# Designing a minibinder against a flavin reductase like protein

The target was a flavin reductase like protein from Enterobacteriaceae.

Target sequence: MLWSLRKQSWYAQHFLEADAFAINVLSGHQHQVSDIFASAGSDKFHRVDHRVSGYKLPLIDGALAHLECKMWRQVDGGDHWIFIGEVVDSLHTEGEPLIFFNGRYATTAGLSIPA

Starting design: GYRLYVYVALYAENGAALLVLITVLDGFLVVFVIEREGDTFDLTATVVSEKGQIAVVSVTVPRRPGESDAEARDRAIREALRRIREIQERFRRQ

This is the structural model for those sequences.
Amino acid sequence: MLWSLRKQSWYAQHFLEADAFAINVLSGHQHQVSDIFASAGSDKFHRVDHRVSGYKLPLIDGALAHLECKMWRQVDGGDHWIFIGEVVDSLHTEGEPLIFFNGRYATTAGLSIPA
Amino acid sequence: GYRLYVYVALYAENGAALLVLITVLDGFLVVFVIEREGDTFDLTATVVSEKGQIAVVSVTVPRRPGESDAEARDRAIREALRRIREIQERFRRQ
């Protein structure tokens, strides 16, 4: 799992110090969780129902999938950091992901797919 | 046609939390990290080709009067997509 932050990001130091991170694929009914994570507040842990895994990672309750990653590399990209995680555990359930489509929250069931 | 972006909550053991959007665009993996600072949205896109070439682009957009957070994010994504198309062209020439 690979992603980046600008070095000026408020979160950059937090992730440089992290040993692990979880990827929580949100379910189609979890637009409120997305709104909380998009907000500027620091109280996200107490606003979102979760459990703590054996890797000490927050796993969001009701999420479609969880990917648990150990931090493998942090690459200096000049004006940004690139973070690379090794997936060490995964779990998924049946359901539809929360998606962004035409500027709106949607689910795969809400899309027009010819039969 | 349509572009589908999957919402992902990225959560570290020390409590750091980010909203992420993931898509595949013409065979390229694209990962958007979305941050908000006051009335601006910062979007950092990591672009990965099928051969494993990596590029990063950053876009900052101010929220417009009357614009929702989702609309501002959509505008930031559209701006980033122009930059990503240039990267895709460059990678294809290599």

All structures were modelled, and the effects on binding are computed estimates that no experiment has tested.

## Near target M1 and F101

The first trial paired the binder swaps V6I and V31F, and the design was predicted to bind more weakly than the start, which remained the incumbent. Like the valine, I6 only grazed target V25, P97, L98 and I99, while F31 came to rest against target M1. The extra bulk may have fitted poorly, but the contacts did not show which swap was responsible.

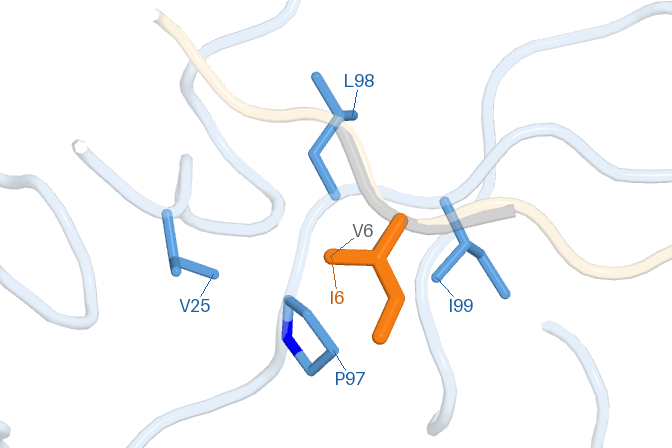
V6I beside target V25, P97, L98 and I99, with the old side chain gray, the new one orange and target residues blue. These views use one predicted model apiece and draw its polar contacts as dashes; the text goes by what most predictions agree on, which may be fewer bonds.

Trial 2, Y2L, left predicted binding about the same and was not kept. Leucine lay against target F101 as tyrosine had, suggesting that this loop position did not need an aromatic ring.

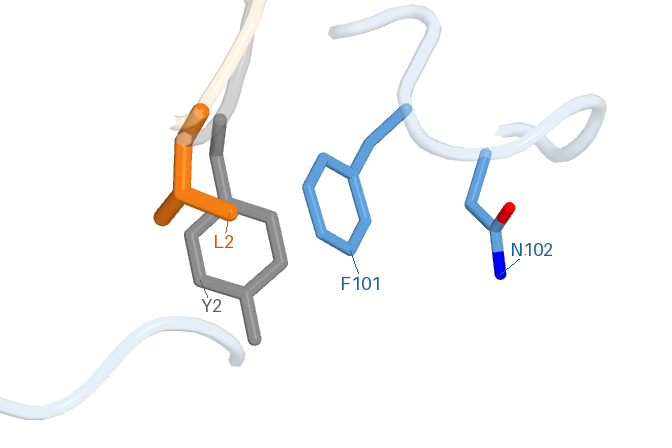
Y2L beside target F101 and N102.

## Around target D19, W3 and F15

With E13Q in trial 3, predicted binding was again little changed, and the start was retained. Glutamine removed a negative charge from beside target D19, but this binder loop also lost its hydrogen bond to the D19 backbone. Either the effects offset each other or the repulsion mattered little.

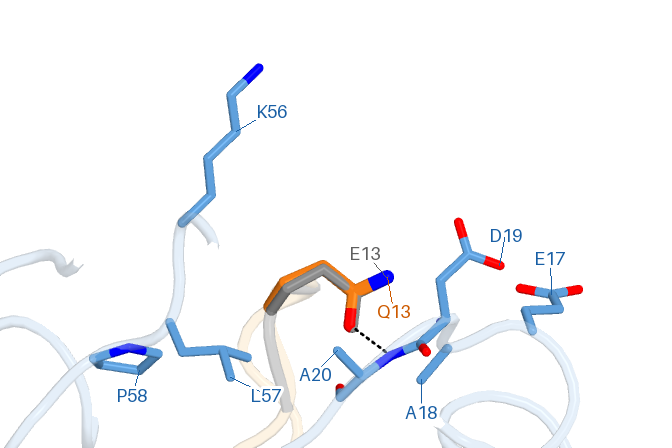
E13Q with target A18, D19 and A20.

V33T, in trial 4, made no clear difference to predicted binding and was set aside. Valine, on the binder's third strand, had touched target W3 and L5. Threonine kept L5 and exchanged W3 for a hydrogen bond to the backbone of target S4, apparently an even trade.

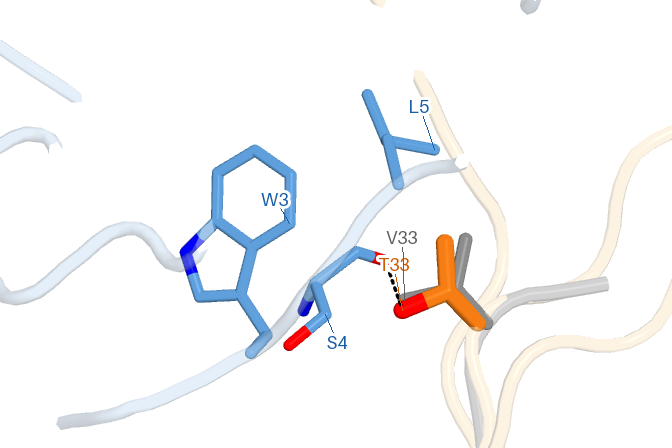
V33T with target W3, S4 and L5.

Trial 5 combined L10Q, N14Y, A17M and L18A, giving a design that was predicted to bind more weakly and was discarded. Binder L10 and L18 had covered a hydrophobic patch formed by target W3, L5, Y11, F15 and F21. Q10 instead hydrogen-bonded to target N24 and lay against F45, P58 and I60. Neither A18 nor Y14 held a lasting contact, and M17 only brushed the target. Uncovering the patch was a plausible cause, although no swap was isolated.

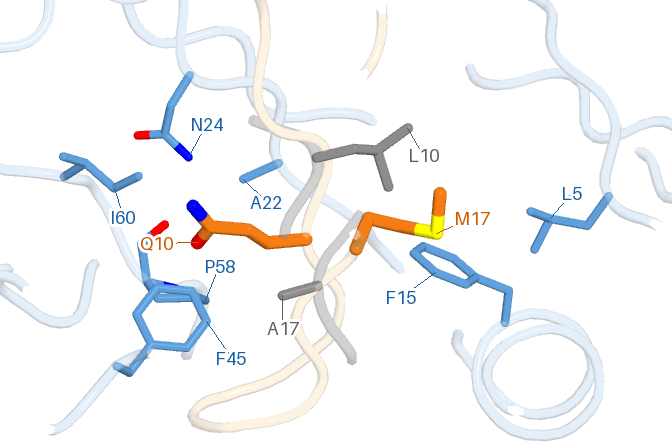
L10Q and A17M among target L5, F15, A22, N24, F45, P58 and I60.

## The binder's first strand and its surroundings

Y2N and L4V together, in trial 6, were predicted to bind about as tightly as the incumbent and were not adopted. Both loop residues still met target F101, and V4 touched target I99 in place of L111. This edge seemed to tolerate smaller side chains.

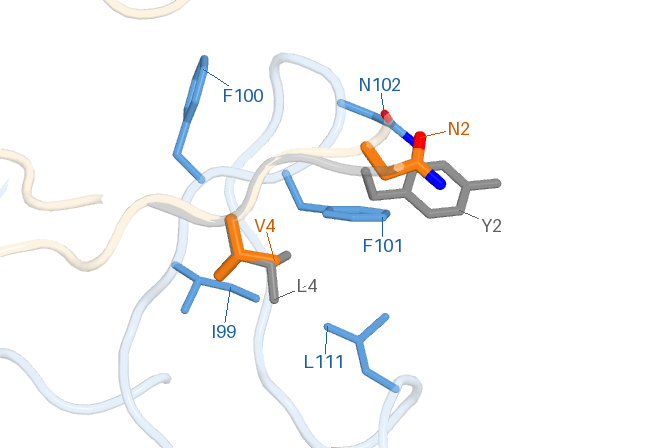
L4V and Y2N near target I99, F101 and L111.

Trial 7 introduced Y5F, E13K, L18V and V56L, with no appreciable change in predicted binding, so none was kept. K13 turned the like-charge pairing with target D19 into a salt bridge, and F5 preserved the contacts with target F100. However, V18 lost target W3 and L5, and L56 lost target S4. Better charge pairing may have been cancelled by poorer packing.

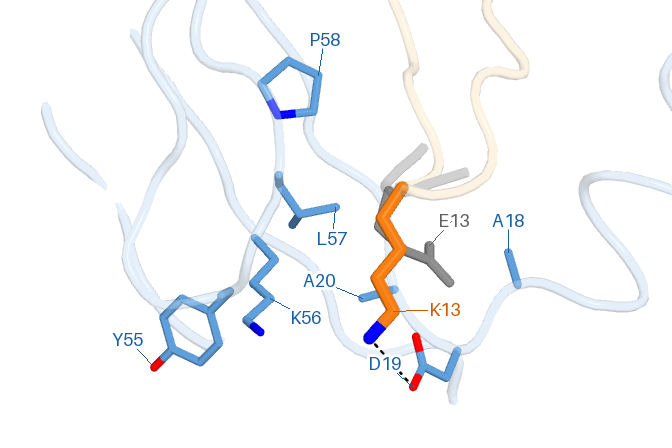
E13K near target D19, K56 and L57.

Predicted binding also held steady with E13D and N14T in trial 8, leaving the incumbent in place. D13 kept both the backbone hydrogen bonds and the unfavorable charge beside target D19. T14 added contact with target H14, E17 and A18, but binder Y7 lost side-chain contact with target L26 and S34.

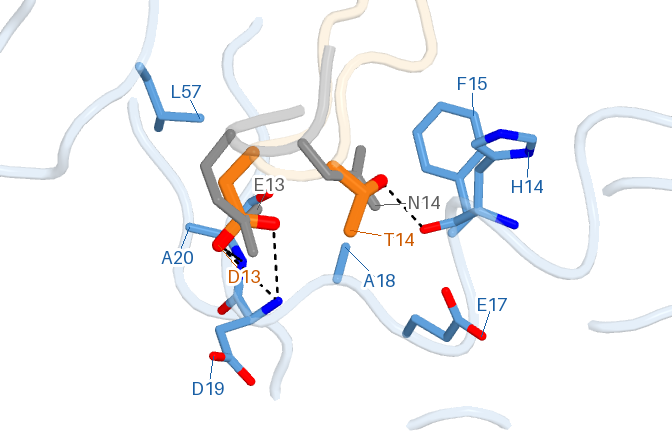
E13D and N14T with target H14, E17, A18, D19 and A20.

In trial 9, Y5A was predicted to bind much like the incumbent and was not retained. Alanine gave up the ring's contact with target F100 but kept the backbone hydrogen bond to it, suggesting that this strand position worked mainly through its main chain.

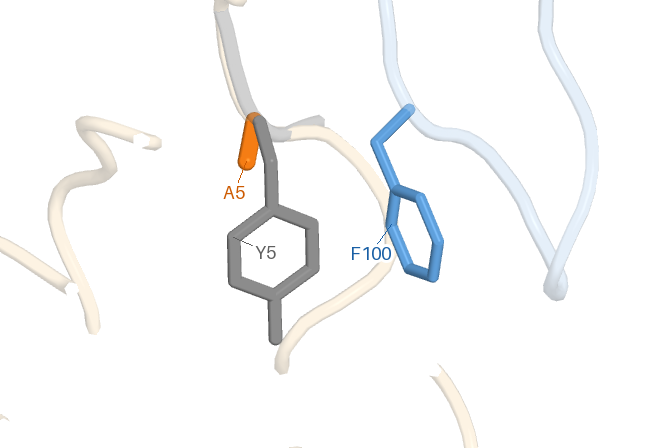
Y5A beside target F100.

Trial 10, V48A with D74T, had no evident effect on predicted binding, and neither swap went forward. Binder position 48 hardly reached target L2 in either form. On the binder's helix, threonine met target F100 and G103 just as aspartate had, so the charge appeared dispensable.

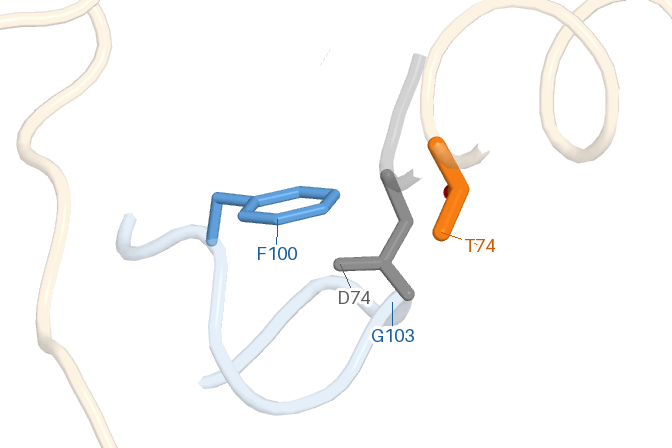
D74T with target F100 and G103.

N14D, in trial 11, was likewise neutral for predicted binding and was dropped. The binder loop's hydrogen bond moved from the backbone of target H14 to its side chain, apparently replacing one polar contact with a comparable one.

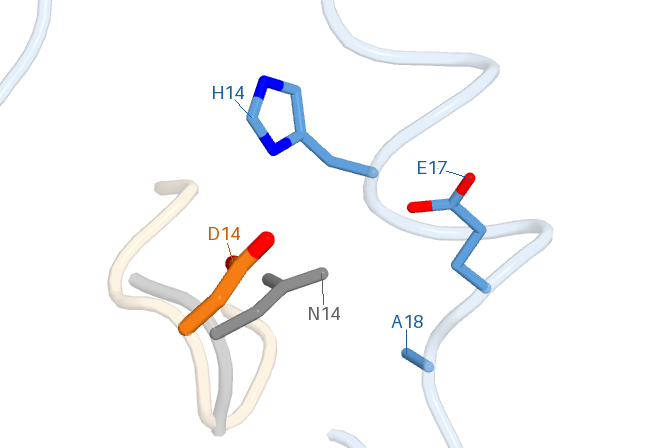
N14D near target H14, E17 and A18.

## Target R6 and S34

Trial 12 made the single swap D42I, which was predicted to bind more tightly and became the incumbent. On the binder's fourth strand, aspartate had formed a salt bridge with target R6. Isoleucine kept contact with R6, while binder E35 took over the salt bridge and gained contact with target L5. Isoleucine favors strands and can lie along the aliphatic part of an arginine, so it may have improved the fit while another residue supplied the charge.

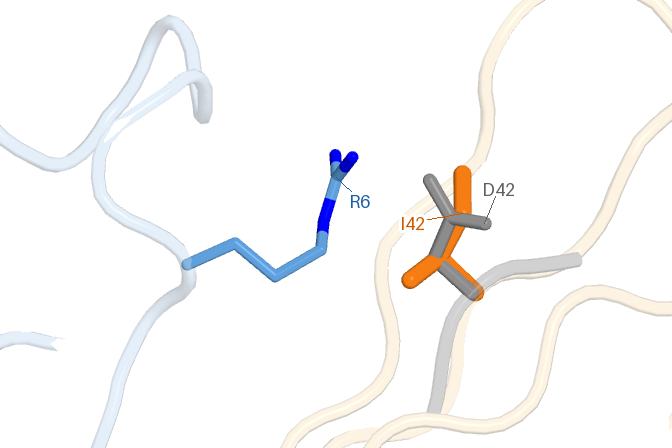
D42I beside target R6.

Adding Y2N and Y7N in trial 13 produced a design predicted to bind more tightly still, and both swaps were carried forward. Binder Y7 had spread across target L26, S34, L98, I99, F100 and Y105. The smaller N7 lost much of that packing but kept the backbone pairing with L26 and L98, and added hydrogen bonds to S34 and the L98 backbone. N2 restored a contact with target F101, and binder L19 gained a backbone hydrogen bond to target F37. The neutral result of trial 6, which included Y2N, pointed toward position 7, although Y7N was never tried alone.

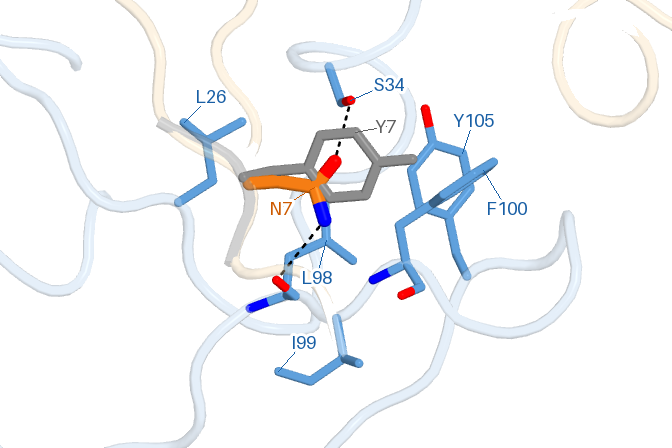
Y7N among target L26, S34, L98, I99, F100 and Y105.

## Around target N24, F37 and F15

Y11W and R73L, in trial 14, left predicted binding essentially level and were not kept. Tryptophan retained the tyrosine's contacts with target F37, F45, P58 and I60 and extended to target K44, V48 and H50. On the helix, L73 still touched target F100 but gave up the arginine's salt bridge to target D35 and hydrogen bond to target Y105. Any benefit from the larger ring may have been offset there.

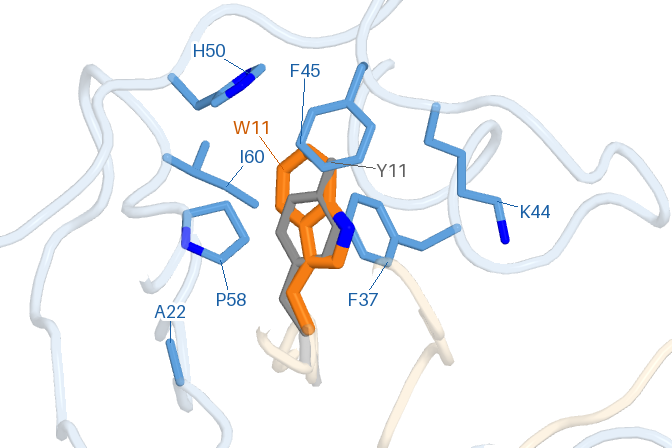
Y11W among target A22, F37, K44, F45, H50, P58 and I60.

Trial 15 brought together R3V, L4R, Y11T and A70N; the result was predicted to bind more tightly and replaced the incumbent. T11 kept the tyrosine's hydrophobic partners while hydrogen-bonding to target N24 and the backbone of target P58. A strand-favoring side chain with both a methyl and a hydroxyl plausibly suited this mixed surface. Elsewhere, V3 remained marginal, R4 kept target I99 and F101 but lost L111, and N70 stayed against target F100. Position 11 showed the clearest change in contacts, but the gain belonged to the group.

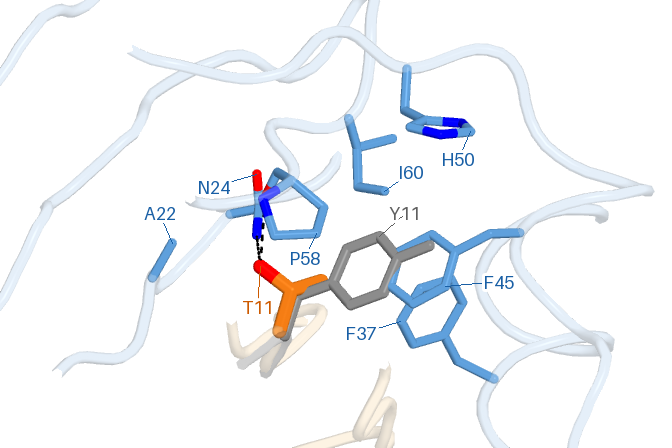
Y11T among target A22, N24, F37, F45, P58 and I60.

R4Q, A12S, L18I and I54F made up trial 16, which roughly matched the incumbent in predicted binding and was set aside. Q4 and S12 preserved their predecessors' contacts. I18 lost target L5 but still covered target Y11 and F15, and binder position 54 shifted from target L2 to I82. As in trial 7, a branched hydrophobic residue seemed adequate at position 18.

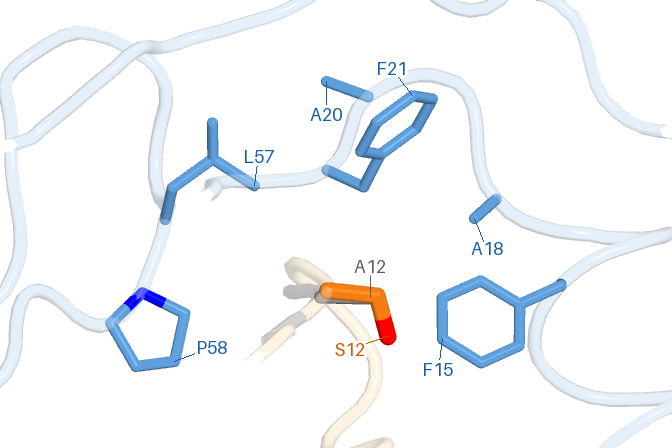
A12S near target F15, A18, A20 and F21.

With N7A, T11Y, N70A and D74R in trial 17, the design was predicted to bind more weakly, and the incumbent stood. A7 lost the side-chain hydrogen bonds to target S34 and the L98 backbone, and Y11 lost those to target N24 and the P58 backbone. The helix also loosened, as A70 left target F100 and R74 lost the hydrogen bond to target G103. The outcome was consistent with these polar contacts mattering, without distinguishing among them.

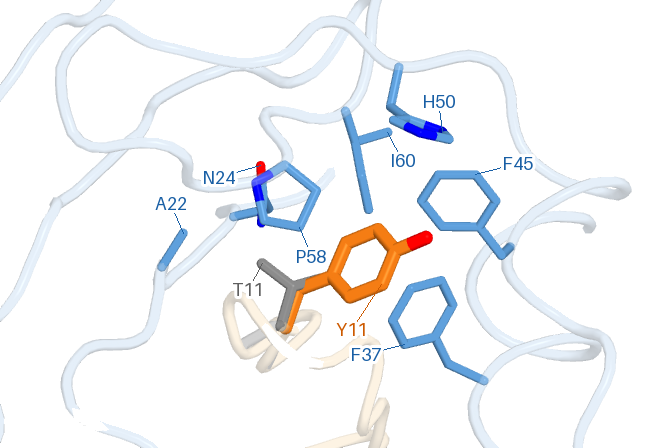
T11Y among target A22, N24, F37, F45, P58 and I60.

In trial 18, A9D alone was predicted to bind more weakly and was rejected. Aspartate kept the backbone bonds to target N24 and the contact with F37, and also reached target L26. That placed a carboxylate between hydrophobic side chains with no salt bridge, probably at a cost in desolvation. Binder L19 also lost its contact with target S34 and its backbone bond to F37.

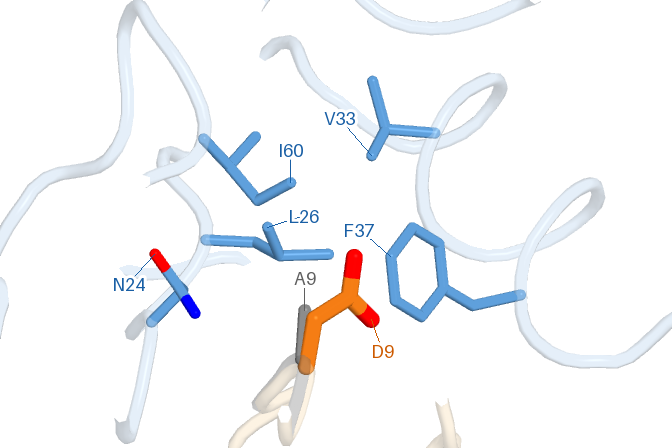
A9D among target N24, L26, V33, F37 and I60.

## The assembled interface

The best design came from trial 15 and carried Y2N, R3V, L4R, Y7N, Y11T, D42I and A70N. It was predicted to bind far more tightly than the start, with a confidently modelled interface.

Final design: GNVRYVNVALTAENGAALLVLITVLDGFLVVFVIEREGDTFILTATVVSEKGQIAVVSVTVPRRPGESDNEARDRAIREALRRIREIQERFRRQ

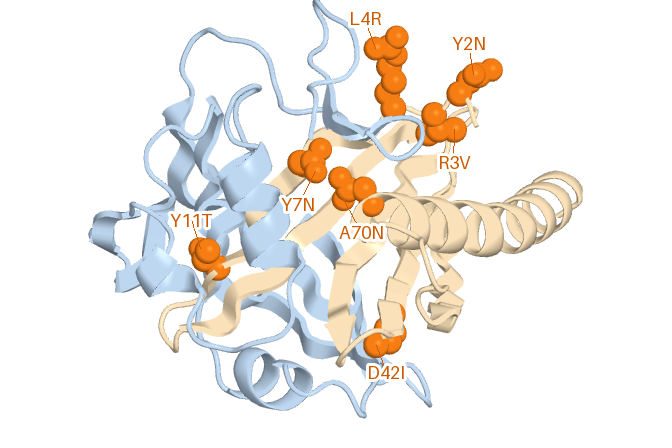
The final complex, with the target pale blue, the binder pale orange and side chains that differ from the start as orange spheres.

## What the target wants from a binder

The predictions favor a binder strand whose positions 5, 7, 9 and 11 pair through the backbone with target F100, L98, L26, N24 and A22. Along it, they favor compact hydrogen-bonding side chains, asparagine at 7 and threonine at 11, although both arrived with other swaps. Alanine suited position 9, between target L26 and F37.

They also favor hydrophobic residues at binder positions 10 and 18 over the patch around target F15, and isoleucine at 42 against target R6, with nearby glutamates providing the salt bridges. Binder positions 2, 4, 5, 13 and 14 tolerated varied side chains.

The changes to avoid, on these predictions, are aspartate at 9 and, less certainly because they were tested in groups, stripping the hydrophobic residues from 10 and 18, removing the hydrogen-bonding side chains at 7 and 11, and enlarging 6 and 31 together.